The starting design is a 72-residue helical minibinder set against a HEPN domain-containing protein from Pseudomonadota.

Target: MSPDRYLDKARRALASARLLLEDGDTEGACNRAYYAMFDAAHAALLAGVPDFNTGSTKTHRGLIAALGRYLIVPGHLPDTLGRALNQVERVRLLADYTGEGIDACKARWAIQQAAEFLSQIEASISIDR

Starting binder: MAIEELKEKLLRRLRDKLSEDEYDEVREEMEEAIDEFDDDDDEEAVRFMRYVLYVFYPDLGEFEDLFDAFEQ

In silico complex, binder last:
Amino acid sequence: MSPDRYLDKARRALASARLLLEDGDTEGACNRAYYAMFDAAHAALLAGVPDFNTGSTKTHRGLIAALGRYLIVPGHLPDTLGRALNQVERVRLLADYTGEGIDACKARWAIQQAAEFLSQIEASISIDR
Amino acid sequence: MAIEELKEKLLRRLRDKLSEDEYDEVREEMEEAIDEFDDDDDEEAVRFMRYVLYVFYPDLGEFEDLFDAFEQ
Repeated sequence: MSPDRYLDKARRALASARLLLEDGDTEGACNRAYYAMFDAAHAALLAGVPDFNTGSTKTHRGLIAALGRYLIVPGHLPDTLGRALNQVERVRLLADYTGEGIDACKARWAIQQAAEFLSQIEASISIDR
Repeated sequence: MAIEELKEKLLRRLRDKLSEDEYDEVREEMEEAIDEFDDDDDEEAVRFMRYVLYVFYPDLGEFEDLFDAFEQ
């Protein structure tokens, strides 16, 4: 799957997150925000790492590790992206776990994190290293 | 300081700052980094350990003395 296809998926997920938040589905919004970031991270790895194999990045933990090893430690992306991805996943999991739901402020924050994450990755890919 | 000693000191200081699940994840990633980076490239393994620590606990200032001691 190409970087462009992952970016398209990420953009669609982010758009869906915003619609879900407008509809009051804060848990759905957080899920779509996380998956926007998940797909954007894959786009970055495929664009930036020759012959990258997505086998290990089907999980959140594997994705965090791959971002660190291949893009962040070498200096291509800032470590704030790895932290943002982890924070949004934690919010998503908490929504599934507690039954009390997630307030709109937290869902909006997750969407902001996903939007910034996608923006930074798009800028990184467009520099065409 | 040896990279194993650095890992051990980081984890001991980190233990009361994270949930048990988060602590275990950081520990496992640091152990894997020591095993999986090139044998002669401790510097990259330490950079990865610093990254994993930051992902879970962003106040790296509490640990800079340990990273500094390793680099000396």

The binder's second helix offers acidic side chains: E28, E29 and E32 form salt bridges with target R61, and E36 with target R69. Its third helix supplies most of the nonpolar contact. F48 covers target A65, G68, R69 and V73, while Y51 lies against target I64, G68, I72, D79 and G82 and hydrogen bonds to the I64 backbone. Further along, binder Y54, V55, F56 and P58 meet the target helix carrying R83 and N86.

All structures and effects here are model predictions, with no experimental test behind them. Mutations are always in the binder, and each trial is compared with the baseline, the best design so far, initially the starting one.

## Trial 1: E22Y + F56M

E22Y + F56M is predicted to impair binding. Y22 loses the glutamate's faint contact with target R90, and the flexible M56 lies against target I64 and A65, its backbone bonding to N86. Binder D59 gains a salt bridge to target R90, but E32 loses its bridge to R61, and F48 and Y51 each lose some contact. These losses may outweigh the gains.

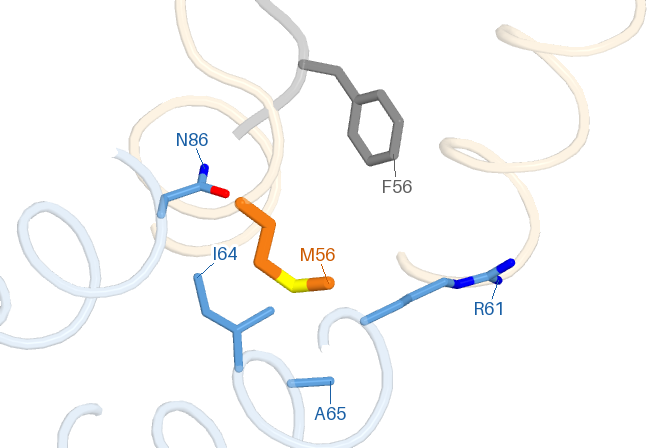
F56M near target R61, I64, A65 and N86, with the old binder laid onto the new pose; the old side chain is gray, the new one orange and target residues blue. The close-ups each come from a single predicted structure, whose polar contacts are dashed; only those that persist from model to model count as bonds in the text.

## Trial 2: E36D + P58G

With E36D + P58G, predicted affinity is essentially unchanged. The shorter D36 gives up the salt bridge to target R69, and G58 only grazes target R83, where proline rested. Binder E32 also loses its bridge, while the backbones of V55 and F56 gain hydrogen bonds to target N86 and R90, possibly in compensation.

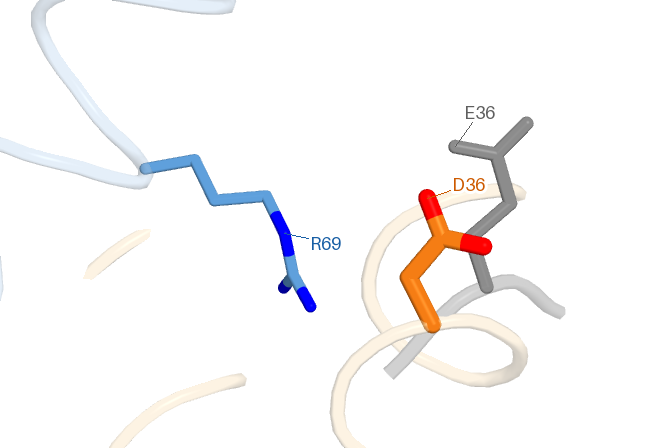
E36D beside target R69.

## Trial 3: E22M + F37M

E22M + F37M leaves predicted binding about the same. M22 settles against target R90, whereas M37, in a loop, drops the phenylalanine's contact with target R69. Binder F56 also leaves target N86. An aromatic ring at 37 appears dispensable, at least in this pairing.

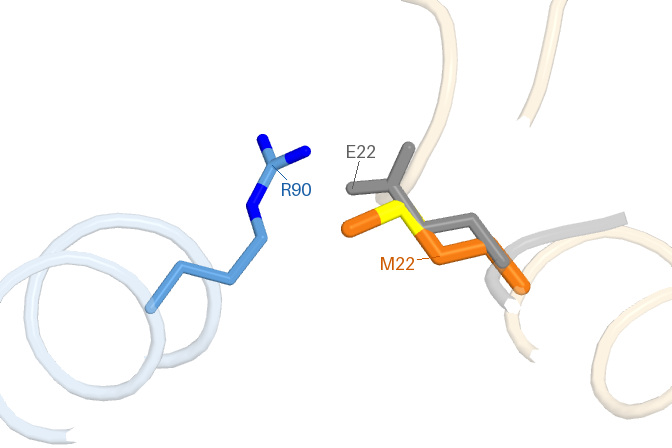
E22M beside target R90.

## Trial 4: F48Y + Y54D + V55Q + F56E

F48Y + Y54D + V55Q + F56E is predicted to destabilize the complex severely, and no reliable binding arrangement emerges. These third-helix positions originally cover the target from A65 to N86. Making them all more polar probably removes much of the nonpolar surface buried on binding, though no single mutation can be blamed.

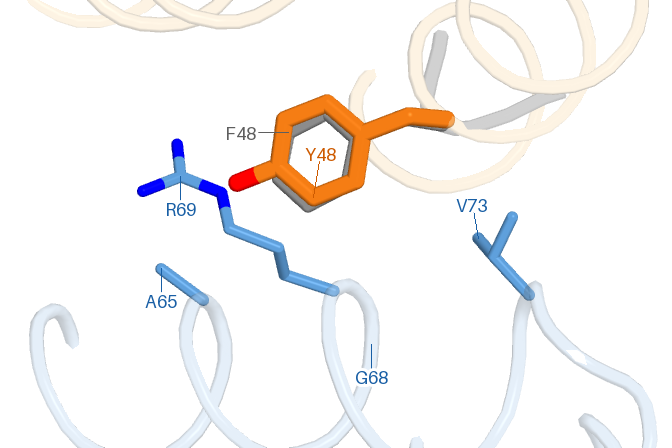
F48Y with target A65, G68, R69 and V73.

## Trial 5: E22R + E28D + F48Q + Y51H

Predicted affinity decreases sharply with E22R + E28D + F48Q + Y51H, and the binder's placement becomes uncertain. Glutamine and histidine replace the large rings around target G68, where the absence of a side chain leaves room for them. R22 would also bring positive charge near target R90. Either change could contribute.

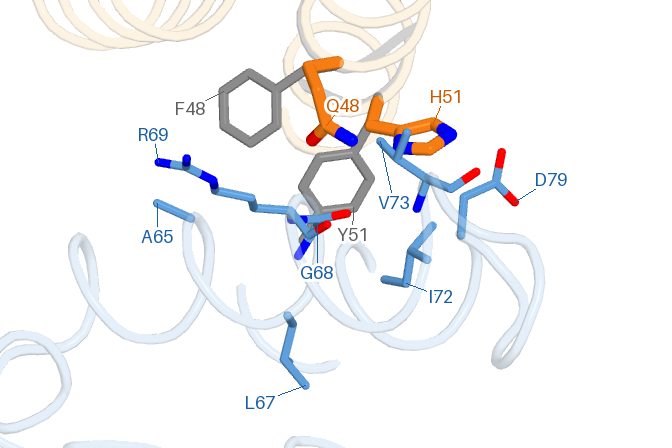
Y51H and F48Q, laid onto the earlier design's pose, with target A65, G68, R69, I72, V73 and D79.

## Trial 6: F37E + Y51F

For F37E + Y51F, predicted binding is much weaker. E37 gains a salt bridge to target R69. F51 keeps most of the tyrosine's nonpolar contacts but, lacking a hydroxyl, loses the hydrogen bond to the target I64 backbone, and it also leaves D79. Leaving that backbone without its partner is a plausible cost.

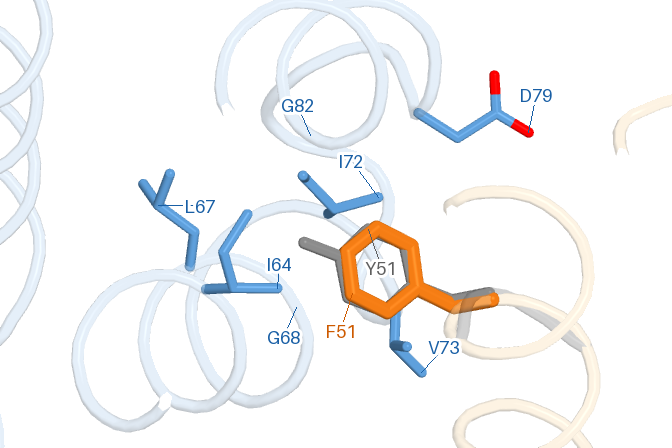
Y51F among target I64, L67, G68, I72, V73, D79 and G82.

## Trial 7: E32M + E36F + F48M + Y51H

E32M + E36F + F48M + Y51H is predicted to impair binding greatly, leaving no dependable model of the complex. The mutations remove acids paired with target R61 and R69 and replace both rings around target G68. Nonpolar side chains at 32, 36 and 48 apparently cannot make up for the original charges and shapes.

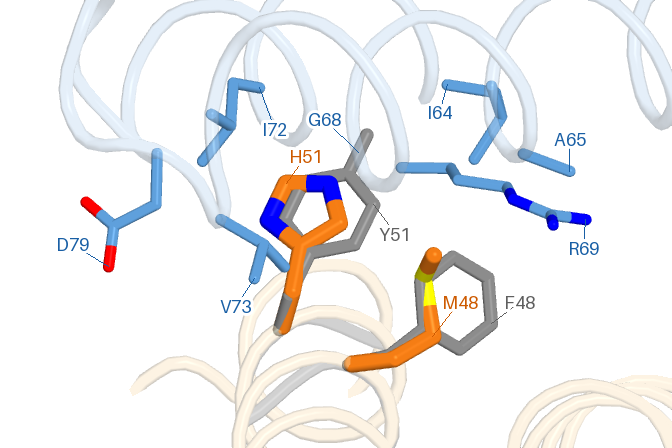
Y51H and F48M, laid onto the earlier design's pose, with target I64, A65, G68, R69, I72, V73 and D79.

## Trial 8: F37S + Y51F

F37S + Y51F brings a large decrease in predicted affinity. S37 has no lasting target contact, and binder F56 leaves target N86. F51 touches everything the tyrosine did, yet again lacks the bond to target I64. Since trial 3 tolerates losing the ring at 37, the missing hydroxyl is the likelier shared cause here and in trial 6, although Y51F is never tested alone.

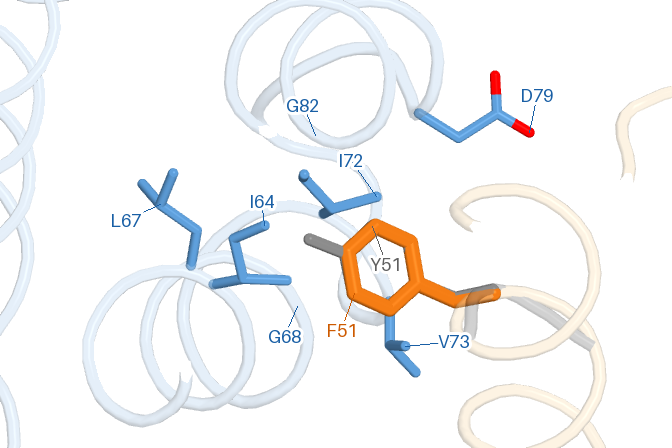
Y51F with target I64, L67, G68, I72, V73, D79 and G82.

## Trial 9: E25D + P58G

E25D + P58G is predicted to improve binding. Where E25 merely rests against target R61, the shorter D25 also forms a salt bridge. G58 eases away from target R83, and the backbones of binder V55 and F56 again bond to target N86 and R90, suggesting that glycine lets this segment adjust. Unlike in trial 2, a bridge is gained and none is lost, which may explain the difference. Both mutations enter the baseline.

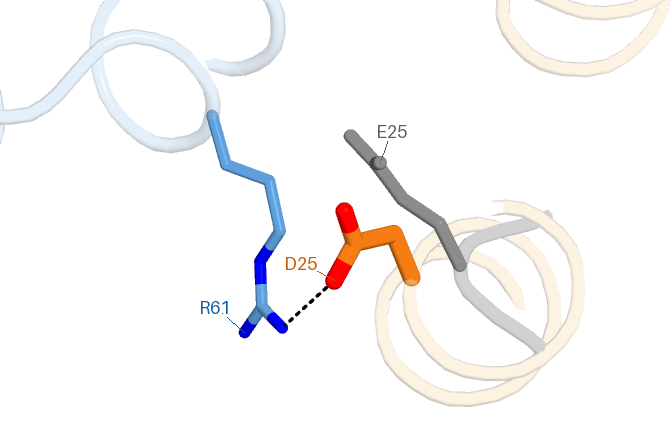
E25D beside target R61.

## Trial 10: L18I + E32S + Y54H + F56Y

Predicted affinity holds roughly steady with L18I + E32S + Y54H + F56Y. I18 stays marginal to target R90, H54 keeps the contacts with target D79 and R83, and Y56 preserves those with N86 and R90. S32 loses the bridge to target R61, perhaps affordable because other binder acids still surround that arginine.

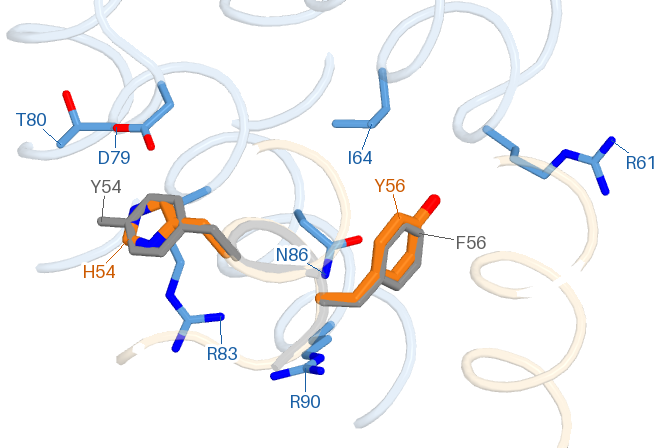
F56Y and Y54H with target R61, I64, D79, T80, R83, N86 and R90.

## Trial 11: E22Q + F56Y

E22Q + F56Y makes little difference to predicted binding. In the current baseline, binder E22 forms a salt bridge with target R90, which neutral glutamine cannot keep. Y56 only brushes the target, losing the backbone bond to R90. The contacts do not explain why these losses cost so little.

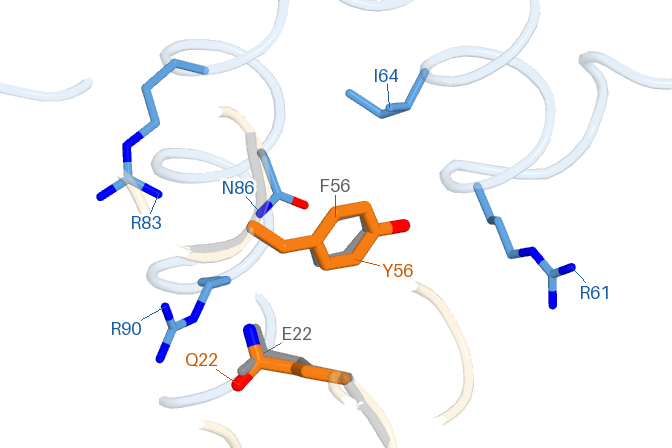
F56Y and E22Q with target R61, I64, R83, N86 and R90.

## Trial 12: E29P + E36R + E44F + F48L

E29P + E36R + E44F + F48L is predicted to destabilize the complex markedly. P29 loses the bridge to target R61 and may distort the second helix, where E22 and E32 also lose their bridges. R36 puts a like charge beside target R69. F44 gains contact with target R69, V73 and P74, while the smaller L48 no longer reaches A65. The combined losses could mask any useful change.

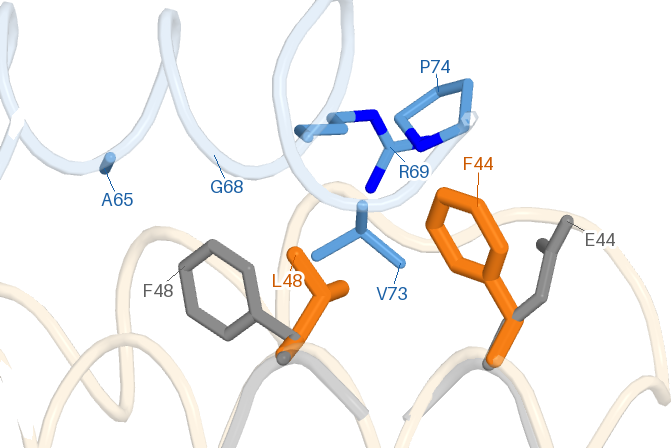
F48L and E44F with target A65, G68, R69, V73 and P74.

## Trial 13: Y51D + Y54F

With Y51D + Y54F, predicted binding is far weaker, and the binder has no well-defined position. Y54F removes only a hydroxyl near target D79 and R83. Y51D seems the harsher change, substituting a short, charged group for the ring that fills the space by target I64, G68 and I72.

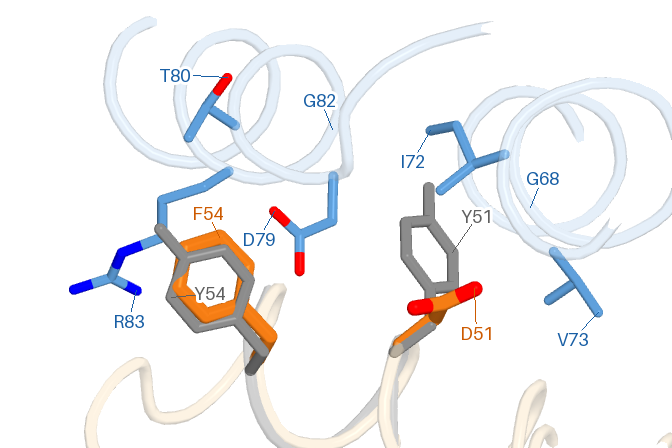
Y51D and Y54F, laid onto the earlier design's pose, with target G68, I72, V73, D79, T80, G82 and R83.

## Trial 14: E22Y + D25E + R47Q + F56L

Predicted affinity decreases steeply for E22Y + D25E + R47Q + F56L. Y22 lies against target R90 without a salt bridge, E25 disengages from target R61, and L56 loses the backbone bond to R90. Q47 still touches target V73. Loosening the hold on both arginines at once may account for the drop.

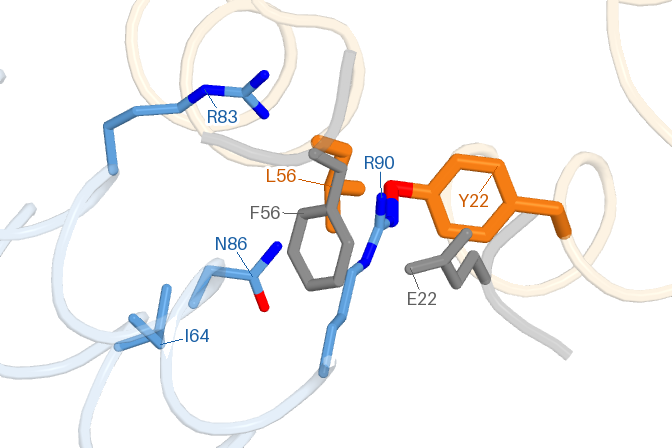
F56L and E22Y with target I64, R83, N86 and R90.

## Trial 15: L53I + F56Y

L53I + F56Y is predicted to be about neutral for binding. Position 53 has no persistent target contact with either side chain, and Y56 reproduces the phenylalanine's contacts with target N86 and R90. Binder E36 adds a backbone hydrogen bond to target R69, without evident benefit.

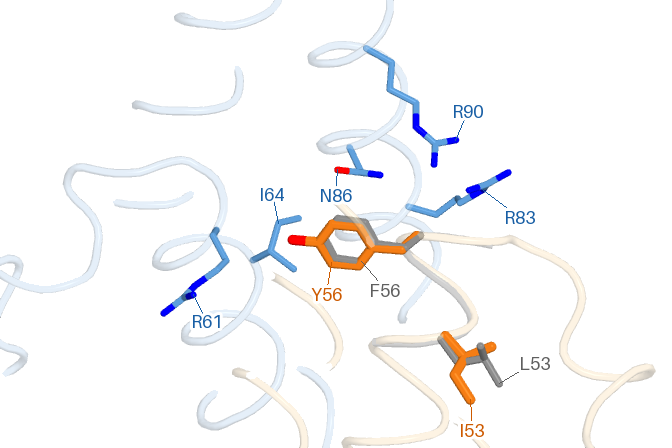
F56Y and L53I with target R61, I64, R83, N86 and R90.

## Trial 16: E36S + E44F + L53I + F56Y

E36S + E44F + L53I + F56Y is predicted to stabilize the complex. S36 surrenders the bridge to target R69, but F44 spreads over target R69, V73 and P74, where glutamate only skimmed V73. Binder Y51 now reaches V73 too, and Y56 keeps the backbone bond to target R90.

Because L53I + F56Y is neutral in trial 15, the gain points to the other pair, most plausibly the ring at 44 covering a nonpolar patch. All four mutations are carried into the baseline.

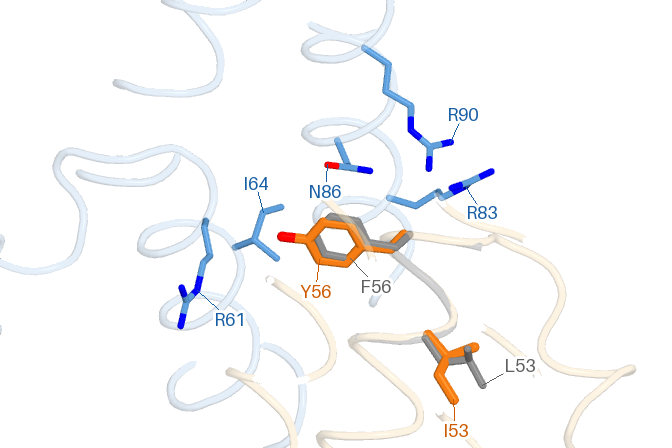
F56Y and L53I near target R61, I64, R83, N86 and R90.

## Trial 17: A2T + A69E

A2T + A69E has no appreciable effect on predicted affinity. Binder position 2 is in the opening loop and binder position 69 in the fourth helix. Neither engages the target before or after, consistent with the indifference.

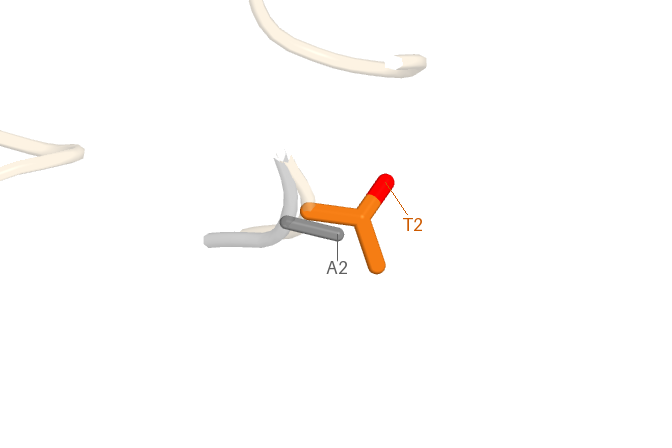
A2T, with no target residue close enough to draw.

## Trial 18: E22Q + F44L + F48Y + V55L

Predicted binding is considerably weaker with E22Q + F44L + F48Y + V55L. L44 retains only a glancing contact with target V73, and Y48 loses target A65 and R69. L55 keeps its backbone bonds but fits less closely against target N86, and Q22 loses the bridge to R90. Since trial 11 tolerates E22Q, poorer fit along the third helix is the likelier cause.

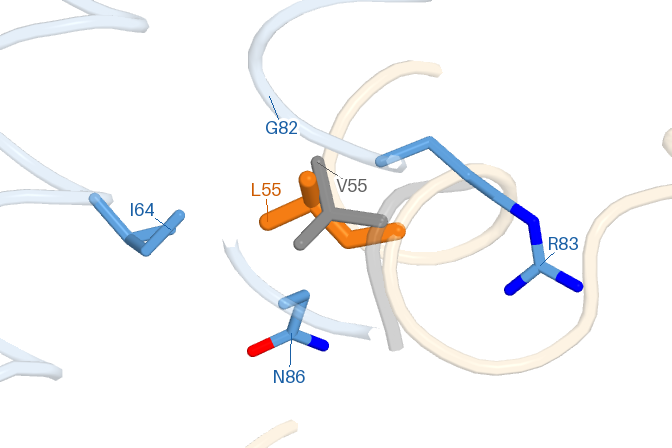
V55L with target I64, G82, R83 and N86.

## Trial 19: E22Q + A33F

E22Q + A33F is predicted to impair binding. F33 makes a new contact with target R69, but binder F37 loses its own, so the rings may compete for one place. Q22 gives up the bridge to target R90, and Y56 loses its backbone bond there. The new ring may displace more than it adds.

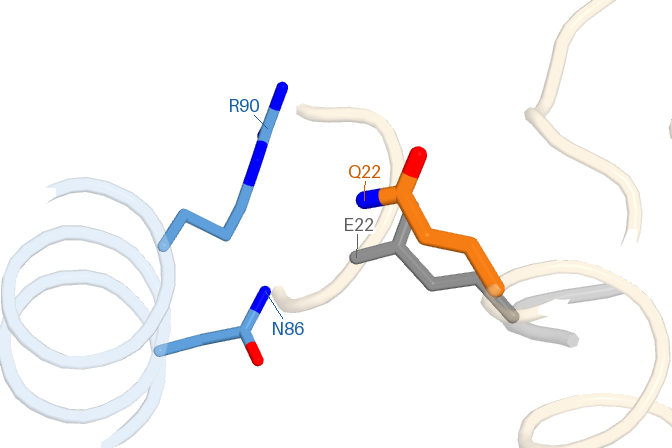
E22Q near target N86 and R90.

## The final design and what the target wants

The best design overall comes from trial 16. It carries E25D + E36S + E44F + L53I + F56Y + P58G, with stronger predicted binding than the start and a confidently modelled interface.

Final binder: MAIEELKEKLLRRLRDKLSEDEYDDVREEMEEAIDSFDDDDDEFAVRFMRYVIYVYYGDLGEFEDLFDAFEQ

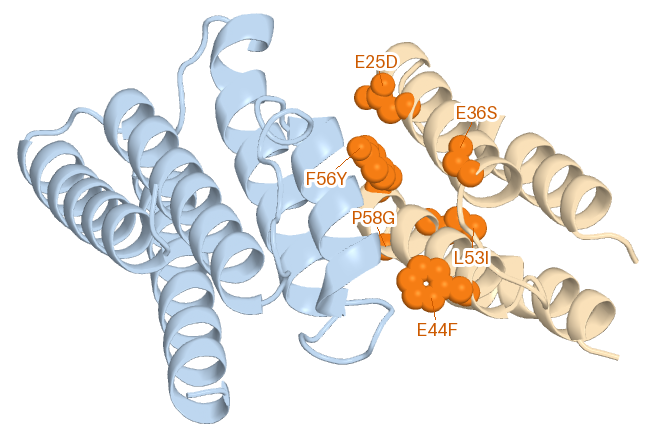
The final complex, with the target pale blue, the binder pale orange and side chains that differ from the start as orange spheres.

The predictions favor an aromatic core on the binder's third helix: phenylalanine at 44 over target V73 and P74, phenylalanine at 48 across A65 to V73, and tyrosine at 51 bonding to the I64 backbone. Every variant altering 48 or 51 fares far worse, though always alongside other mutations. Beyond that core, they favor valine at 55, phenylalanine or tyrosine at 56, and glycine at 58, with the binder backbone bonding to target R83, N86 and R90.

They also favor acids at binder 25, 28 and 29 around target R61, with aspartate at 25, and glutamate at 22 facing target R90. The bridges from 32 and 36 appear expendable. The changes to avoid are losing the hydroxyl at 51, making the core smaller or more polar, placing proline in the second helix, and setting positive charge against the target's arginines.